# Side-chain changes in a nanobody directed at a lipoyl-binding domain

The target was a lipoyl-binding domain-containing protein from Lactobacillales.

Target sequence: MQKEVLFPKLSEKIENGVVISLRKEIGEEIHKGEVLYEVETDKAVHEIESTDCGTVLEFKVEEGDTVTVGDVIGTIDEDGVDKNGCKN

Starting nanobody, numbered sequentially along the chain: EVQLVESGGGLVQAGGSLRLFCAASGFAVSENNMAWLRQAPGKRREWVALILADGKTFYADSVKDRFTISRDNAKNTVSLQMNSLKPEDTAIYFCARAKSKSFRLWGQGTQVTVSS

This is the structural model for those sequences.
């Protein structure tokens, strides 16, 4: 099952941020709790963790891009991931 | 020199089939993650199919069960078999290497036009 990764609402006052790093590569597996990307807001850098296991299929943003709550960051595929290996 | 050359495009009636080919030079397709992307008029380029170096394949939901990506390591080519074609599949199709966080290398593309 493919799942879009959306930029979440981090707080009531945060509507956007700048992508400062993407921590995975296309084709790489990500596990629950691993940091997928980092976003800088006017107050801090936020490490955004994956809530699911999967394979990164694409990123729809680049490092340096401004993102707004609800923007698609990328896509992961939850199929084909070893569920026993979902934890590191 | 690193190159990707797409071929096999053309005009086909809805419900028909077409097979695209991508010839790679300067690197081994077997050692890389390879992809097909497409761009329809007035739309962003979108990912269609991905084949990882280890052989796993992934497809965009819009083409799942209709398209098949494969590779021939001896010929250093990647193919896209497209079945049950629809007018919305009309696009320029690009072969690409997925490297790092993006699709960094693609060829000039091959036009696929699906008539109703």
């Amino acid at each position: 099952m493919q799942k879009e990764v959306l930029f979440p609402k981090l707080s009531e006052k945060i509507e956007n941020g700048v992508v400062i790093s993407l921590r995975k590569e296309i084709g790489e597996e990500i596990h629950k709790g691993e940091v997928l990307y980092e976003v800088e807001t006017d107050k801090a850098v936020h490490e955004i963790e994956s809530t699911d296991c999967g394979t990164v299929l694409e990123f729809k943003v680049e490092e340096g891009d401004t993102v707004t709550v609800g923007d698609v960051i990328g896509t992961i595929d939850e199929d084909g991931v070893d569920k026993n290996g979902c934890k590191n | 020199e690193v190159q990707l050359v797409e071929s096999g495009g053309g005009l086909v009636q809805a419900g028909g089939s077409l097979r695209l080919f991508c010839a790679a030079s300067g690197f081994a397709v077997s050692e890389n993650n390879m992809a097909w992307l497409r761009q329809a008029p007035g739309k962003r380029r979108e990912w269609v199919a991905l084949i990882l170096a280890d052989g796993k394949t992934f497809y965009a939901d819009s083409v799942k069960d209709r398209f098949t990506i494969s590779r021939d390591n001896a010929k250093n080519t990647v193919s896209l078999q497209m079945n049950s074609l629809k007018p919305e599949d009309t696009a320029i199709y690009f072969c690409a290497r997925a490297k790092s966080k993006s699709f960094r290398l693609w060829g000039q593309g091959t036009q696929v036009t699906v008539s109703s």

All structures and outcomes were computed rather than measured, with each effect judged by comparing predicted interfaces.

## 1. S100R

In the starting design, S100 of the binder's CDR3 shared a backbone-to-backbone hydrogen bond with target I26. The S100R mutant preserved predicted binding, and the starting design remained the incumbent.

Arginine kept the bond and rested against target E25, while binder K101 gained contact with target E25 and a salt bridge to target E63. These additional contacts brought no evident advantage.

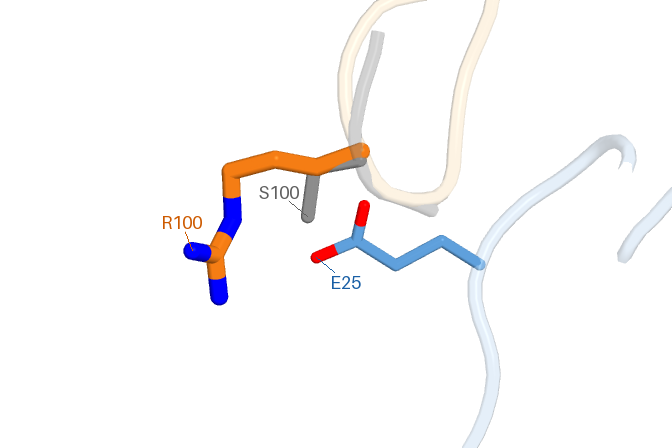
S100R beside target E25, with the old side chain in gray, the new one in orange and target residues in blue. Each close-up shows one of several predicted models, with close polar atoms joined by dashes; some don't hold up in repeat predictions, and the text doesn't count them.

## 2. S100G

This change removed the side chain of the same serine, whose backbone was bonded to target I26. With S100G, predicted affinity improved, and the design became the incumbent.

Glycine retained the bond, although binder K101 lost its hydrogen bond to the backbone of target L22. The contacts did not explain the gain. Glycine may have let the loop adopt its bound shape with less strain than serine or arginine did.

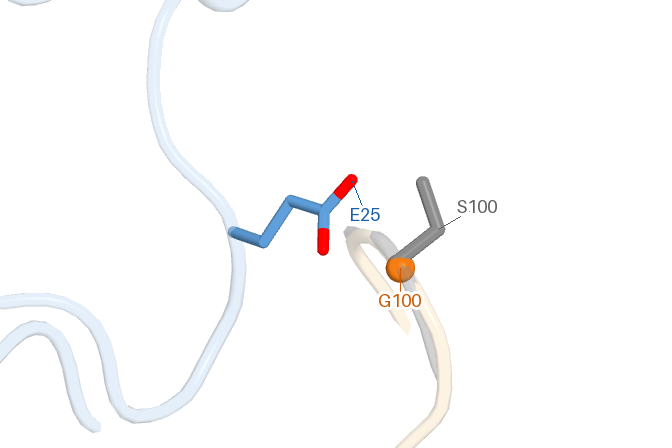
S100G beside target E25.

## 3. K56R

Binder K56, in CDR2, formed a salt bridge with target E29. Given K56R, the variant was expected to equal the incumbent in binding, and lysine was kept.

Arginine made the same bridge, and binder D61 came into contact with target Q2. Either positively charged side chain apparently suited the glutamate.

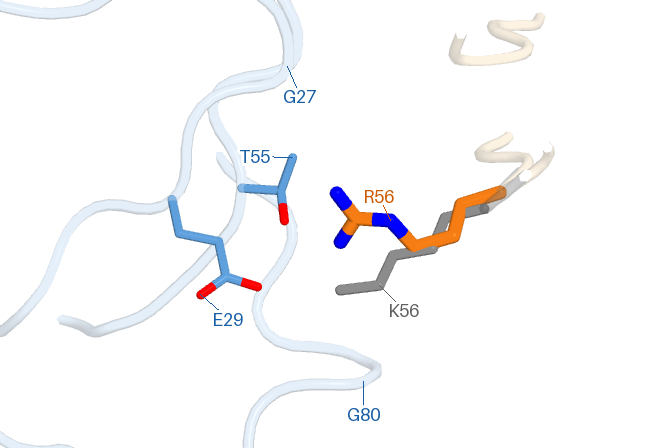
K56R with target G27, E29, T55 and G80.

## 4. A98K

The methyl group of binder A98, in CDR3, lay against target I26. Under A98K, computed affinity moved sharply downward, and the change was discarded.

The complex could not be modelled with confidence, so its contacts were unknown. A long, charged side chain probably fitted poorly where a small one had met the nonpolar isoleucine.

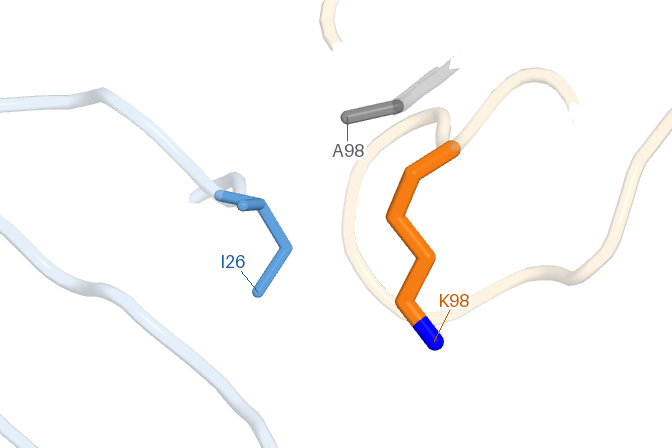
A98K beside target I26.

## 5. G100P

Binder G100 carried the main-chain hydrogen bond between CDR3 and target I26. In the G100P mutant, predicted binding was greatly diminished, and glycine stayed.

No reliable binding arrangement emerged. Unlike serine, arginine and glycine, proline lacks an amide hydrogen and locks the backbone in a ring, so it may have broken the bond or distorted the loop.

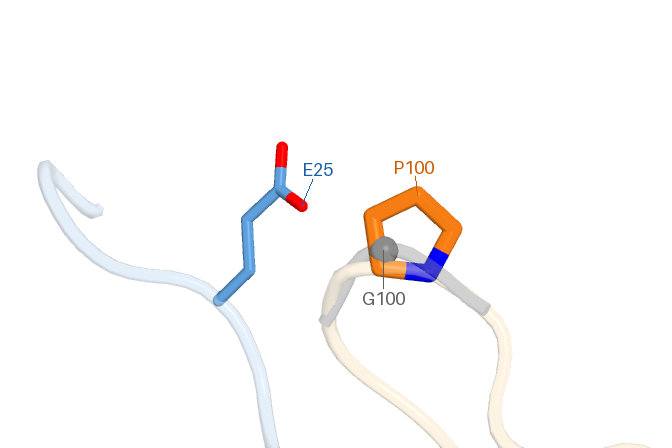
G100P beside target E25.

## 6. L50V

Binder L50, in CDR2, only grazed target I26 and L57. With L50V, modelled affinity was retained, and the incumbent stood.

Valine made no persistent contact with the target, while binder W47 gained contact with target E58. The leucine's light contacts seemed dispensable when a moderately sized nonpolar residue took its place.

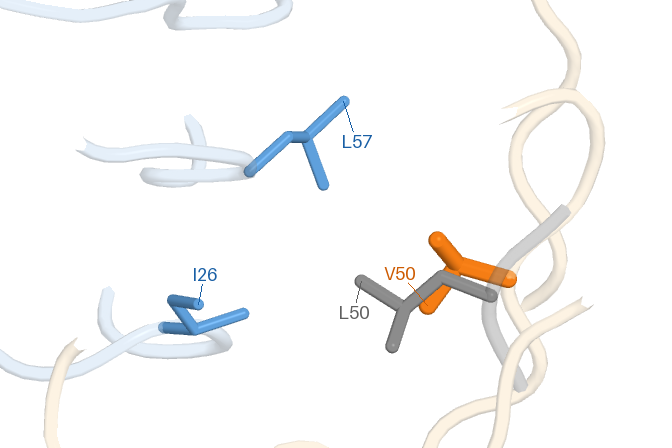
L50V with target I26 and L57.

## 7. S102I

Binder S102, in CDR3, made marginal contact with target I26. Given S102I, the design was expected to bind about as well as the incumbent, and it was not carried forward.

Isoleucine likewise only brushed target I26, suggesting that its extra nonpolar surface found little to cover.

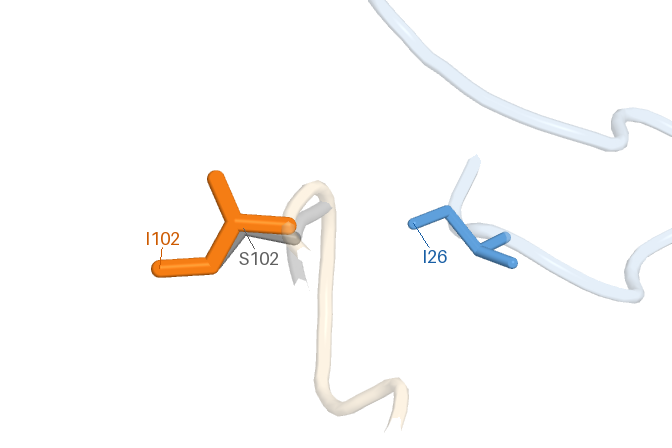
S102I beside target I26.

## 8. L50A

This change cut binder L50, which lightly touched target I26 and L57, back to a methyl group. Under L50A, predicted affinity fell, and leucine was retained.

The binder's placement became uncertain. Since valine had been tolerated without steady target contact, bulk here may have mattered chiefly for supporting neighboring binder residues.

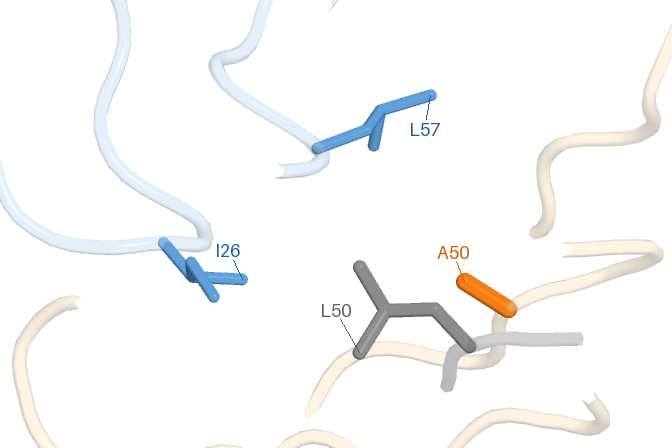
L50A with target I26 and L57.

## 9. L52D

Binder L52, in CDR2, rested on target G27. The L52D mutant showed much weaker predicted binding and was set aside.

The prediction gave no dependable structure for the complex. A glycine offers mostly backbone, and an aspartate pressed against it would probably have shed water without finding a compensating positive charge.

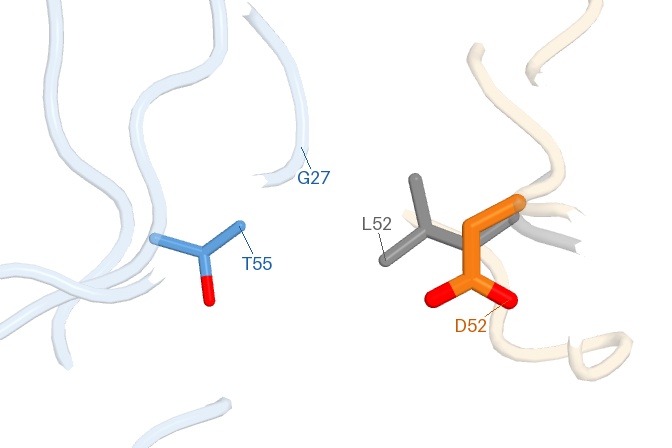
L52D with target G27 and T55.

## 10. A98V

Binder A98 presented a small nonpolar surface to target I26. With A98V, computed affinity held at the incumbent's level, and alanine remained.

Valine lay against the same isoleucine. The site appeared to accept a modest nonpolar enlargement without rewarding it, in contrast to the length and charge of lysine.

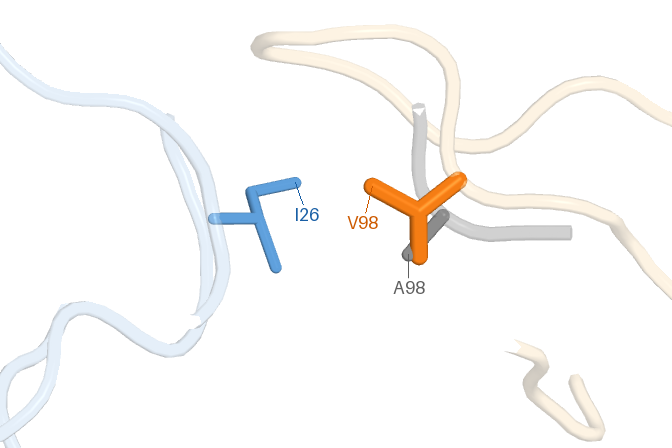
A98V beside target I26.

## 11. L50Y

An aromatic residue replaced binder L50 at its glancing contact with target I26 and L57. Given L50Y, the variant was expected to fall far short of the incumbent in binding, and it was dropped.

The binder could not be placed reliably. The broad, rigid ring probably crowded the site, which, taken with the alanine result, suggested both upper and lower limits on size.

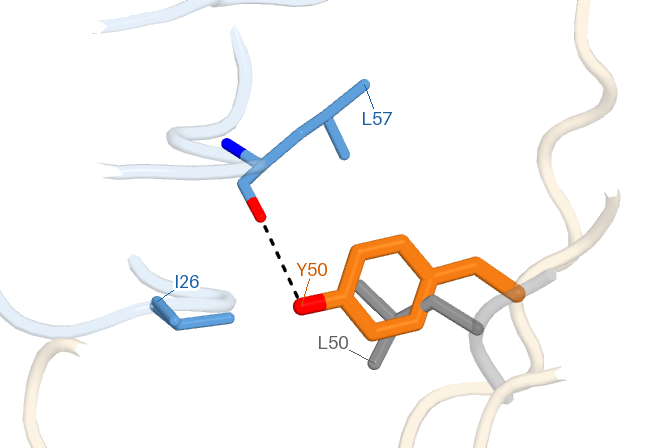
L50Y with target I26 and L57.

## 12. F103Y

The ring of binder F103, in CDR3, lay against target I26 and E58. Under F103Y, predicted affinity moved upward, and the change joined S100G in the incumbent.

Tyrosine kept both contacts and added a hydrogen bond to the backbone of target L57. Elsewhere, binder N33 lost its bond to the backbone of target I26, and binder L52 lost contact with target G27. The new hydroxyl plausibly outweighed these losses by anchoring an already well-placed ring.

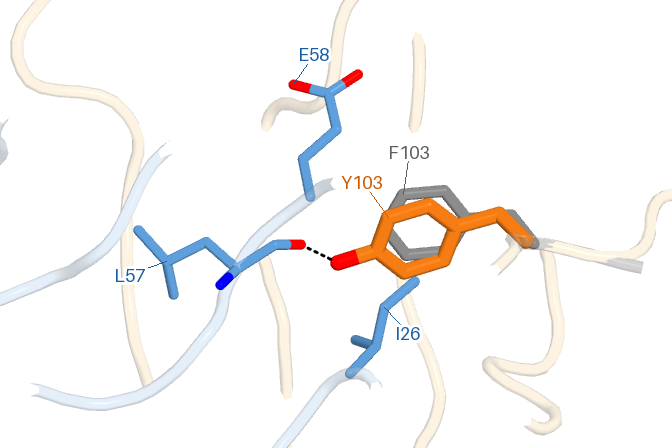
F103Y with target I26, L57 and E58.

## 13. L50M

In the new incumbent, binder L50 still only skimmed target I26 and L57. The L50M mutant preserved predicted binding and was not adopted.

Methionine settled more fully against both residues. Binder N33 regained its bond to the backbone of target I26, but binder W47 lost contact with target Q2. The flexible chain seemed to fit the available space, with gains and losses perhaps cancelling.

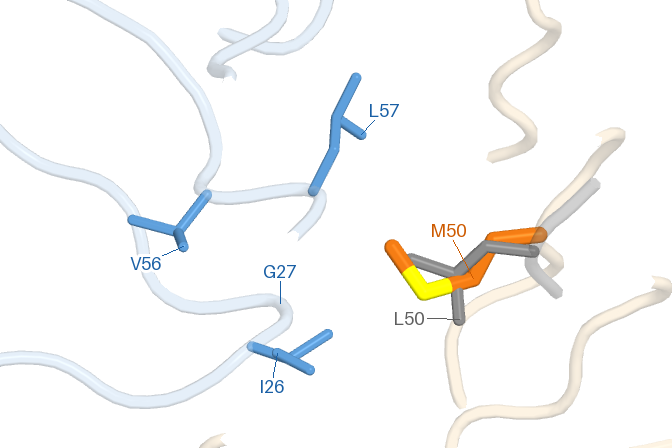
L50M with target I26, G27, V56 and L57.

## 14. K101H

Binder K101, in CDR3, lay along target L22 and F59 and formed a salt bridge with target E63. With K101H, modelled affinity improved over the incumbent, and the change was kept.

Histidine gave up the salt bridge, maintained both nonpolar contacts and hydrogen-bonded to the backbone of target L22. The bond from binder N33 to the backbone of target I26 also returned. A compact ring able to pack and hydrogen-bond at once may have suited this patch better than a flexible, charged chain.

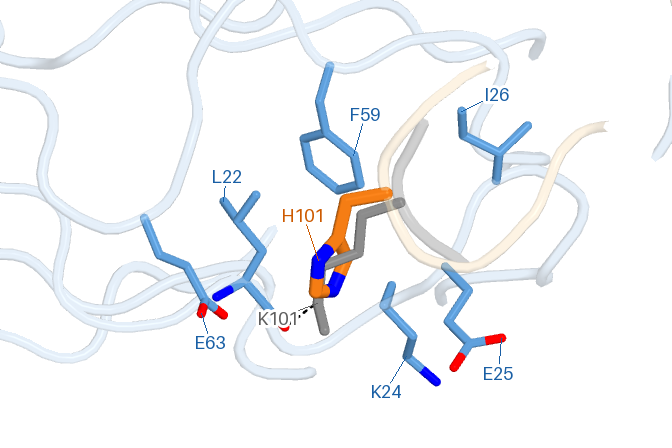
K101H with target L22, K24, E25, I26, F59 and E63.

## 15. A98K

Binder A98 still touched target I26, now in a loop containing H101 and Y103. Given A98K in this setting, the variant was expected to bind far more weakly than the incumbent, and alanine stayed.

Again no trustworthy complex was obtained. The same result in two backgrounds suggested a local problem with lysine's size or charge.

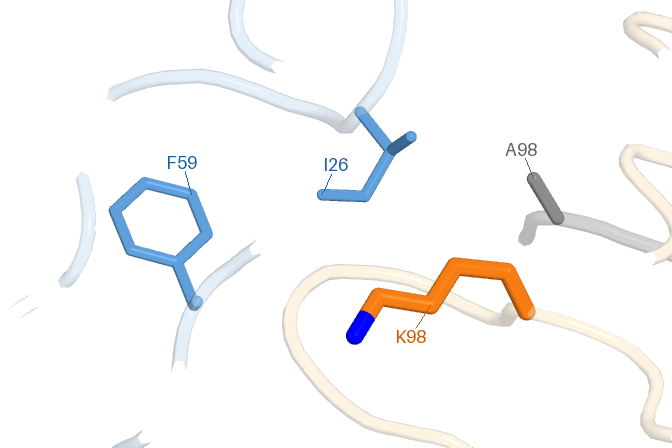
A98K with target I26 and F59.

## 16. S102A

This change removed the hydroxyl of binder S102, which scarcely reached target I26. Under S102A, predicted affinity did not move appreciably, and serine was kept.

Alanine made the same faint contact. With serine, isoleucine and alanine faring alike, this side chain appeared to contribute little to recognition.

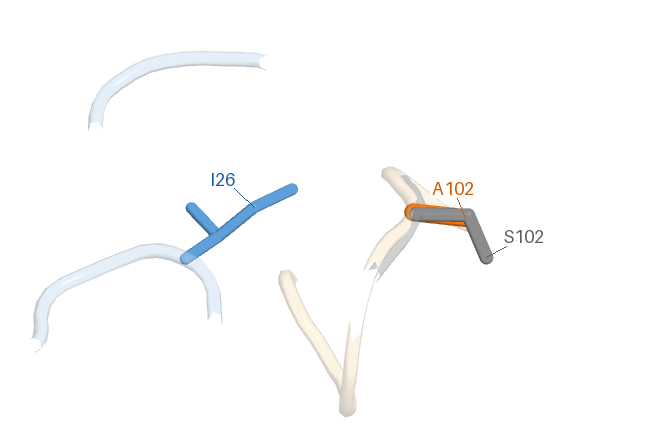
S102A beside target I26.

## 17. Y59E

Binder Y59, in CDR2, hydrogen-bonded to target Q2 through its own backbone. The Y59E mutant showed enhanced predicted binding and became the incumbent.

Glutamate kept that bond, and the backbone of binder D61 gained another to target Q2. The new side chain had no evident target contact, so the benefit may have been indirect, through a repositioning of this stretch of the binder.

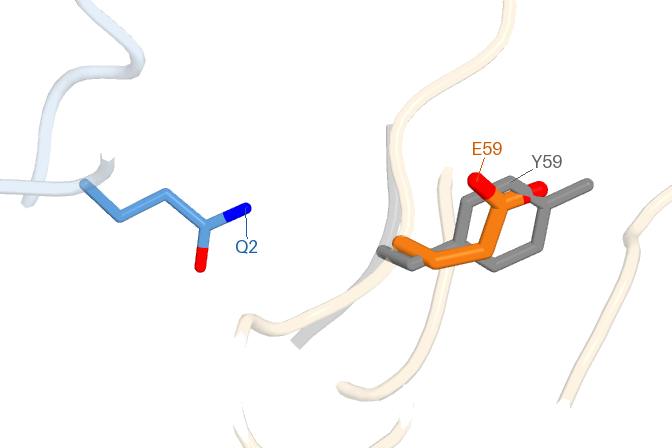
Y59E beside target Q2.

## The resulting design

The best design was S100G + F103Y + K101H + Y59E. Its predicted binding was far better than that of the starting nanobody, although the interface was modelled with only moderate confidence.

Final sequence: EVQLVESGGGLVQAGGSLRLFCAASGFAVSENNMAWLRQAPGKRREWVALILADGKTFEADSVKDRFTISRDNAKNTVSLQMNSLKPEDTAIYFCARAKGHSYRLWGQGTQVTVSS

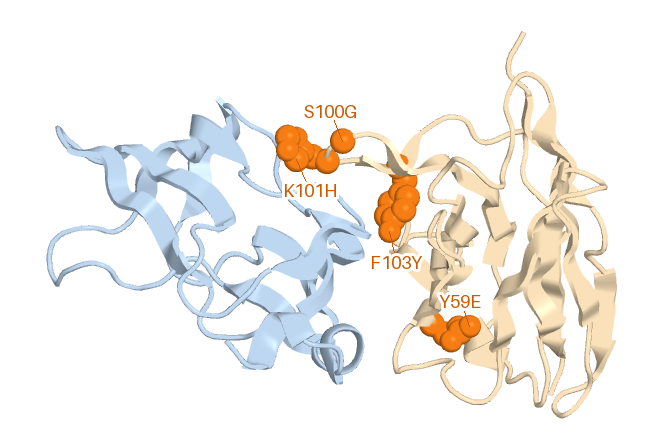
The whole final complex, with the target in pale blue, the binder in pale orange and the side chains that differ from the start as orange spheres.

## What the predictions favored

The modelled interface centered on target I26 and the exposed backbone nearby. Binder N33 and G100 hydrogen-bonded to that residue's main chain, while binder A98 and Y103 packed against it. The predictions favored glycine at binder position 100 and a small nonpolar residue at 98. They also favored rings that combined packing with hydrogen bonds to the target backbone. In the final design, binder Y103 bonded to target L57, and binder H101 bonded to target L22 and K24 while resting on target L22 and F59.

Outside CDR3, binder W47 lay against target Q2 and L57, and binder F58 against target T55, L57 and D77, though neither was varied. Glutamate was preferred to tyrosine at binder position 59, whose backbone held target Q2 together with binder D61. Lysine or arginine at binder position 56 paired with target E29, and the final model included an untested salt bridge from binder K64 to target D79. Binder position 50 called for a medium-sized nonpolar residue such as leucine, valine or methionine, whereas 102 tolerated every residue tried.

The predictions argued against lysine at binder position 98, proline at 100, aspartate at 52, and tyrosine or, less severely, alanine at 50.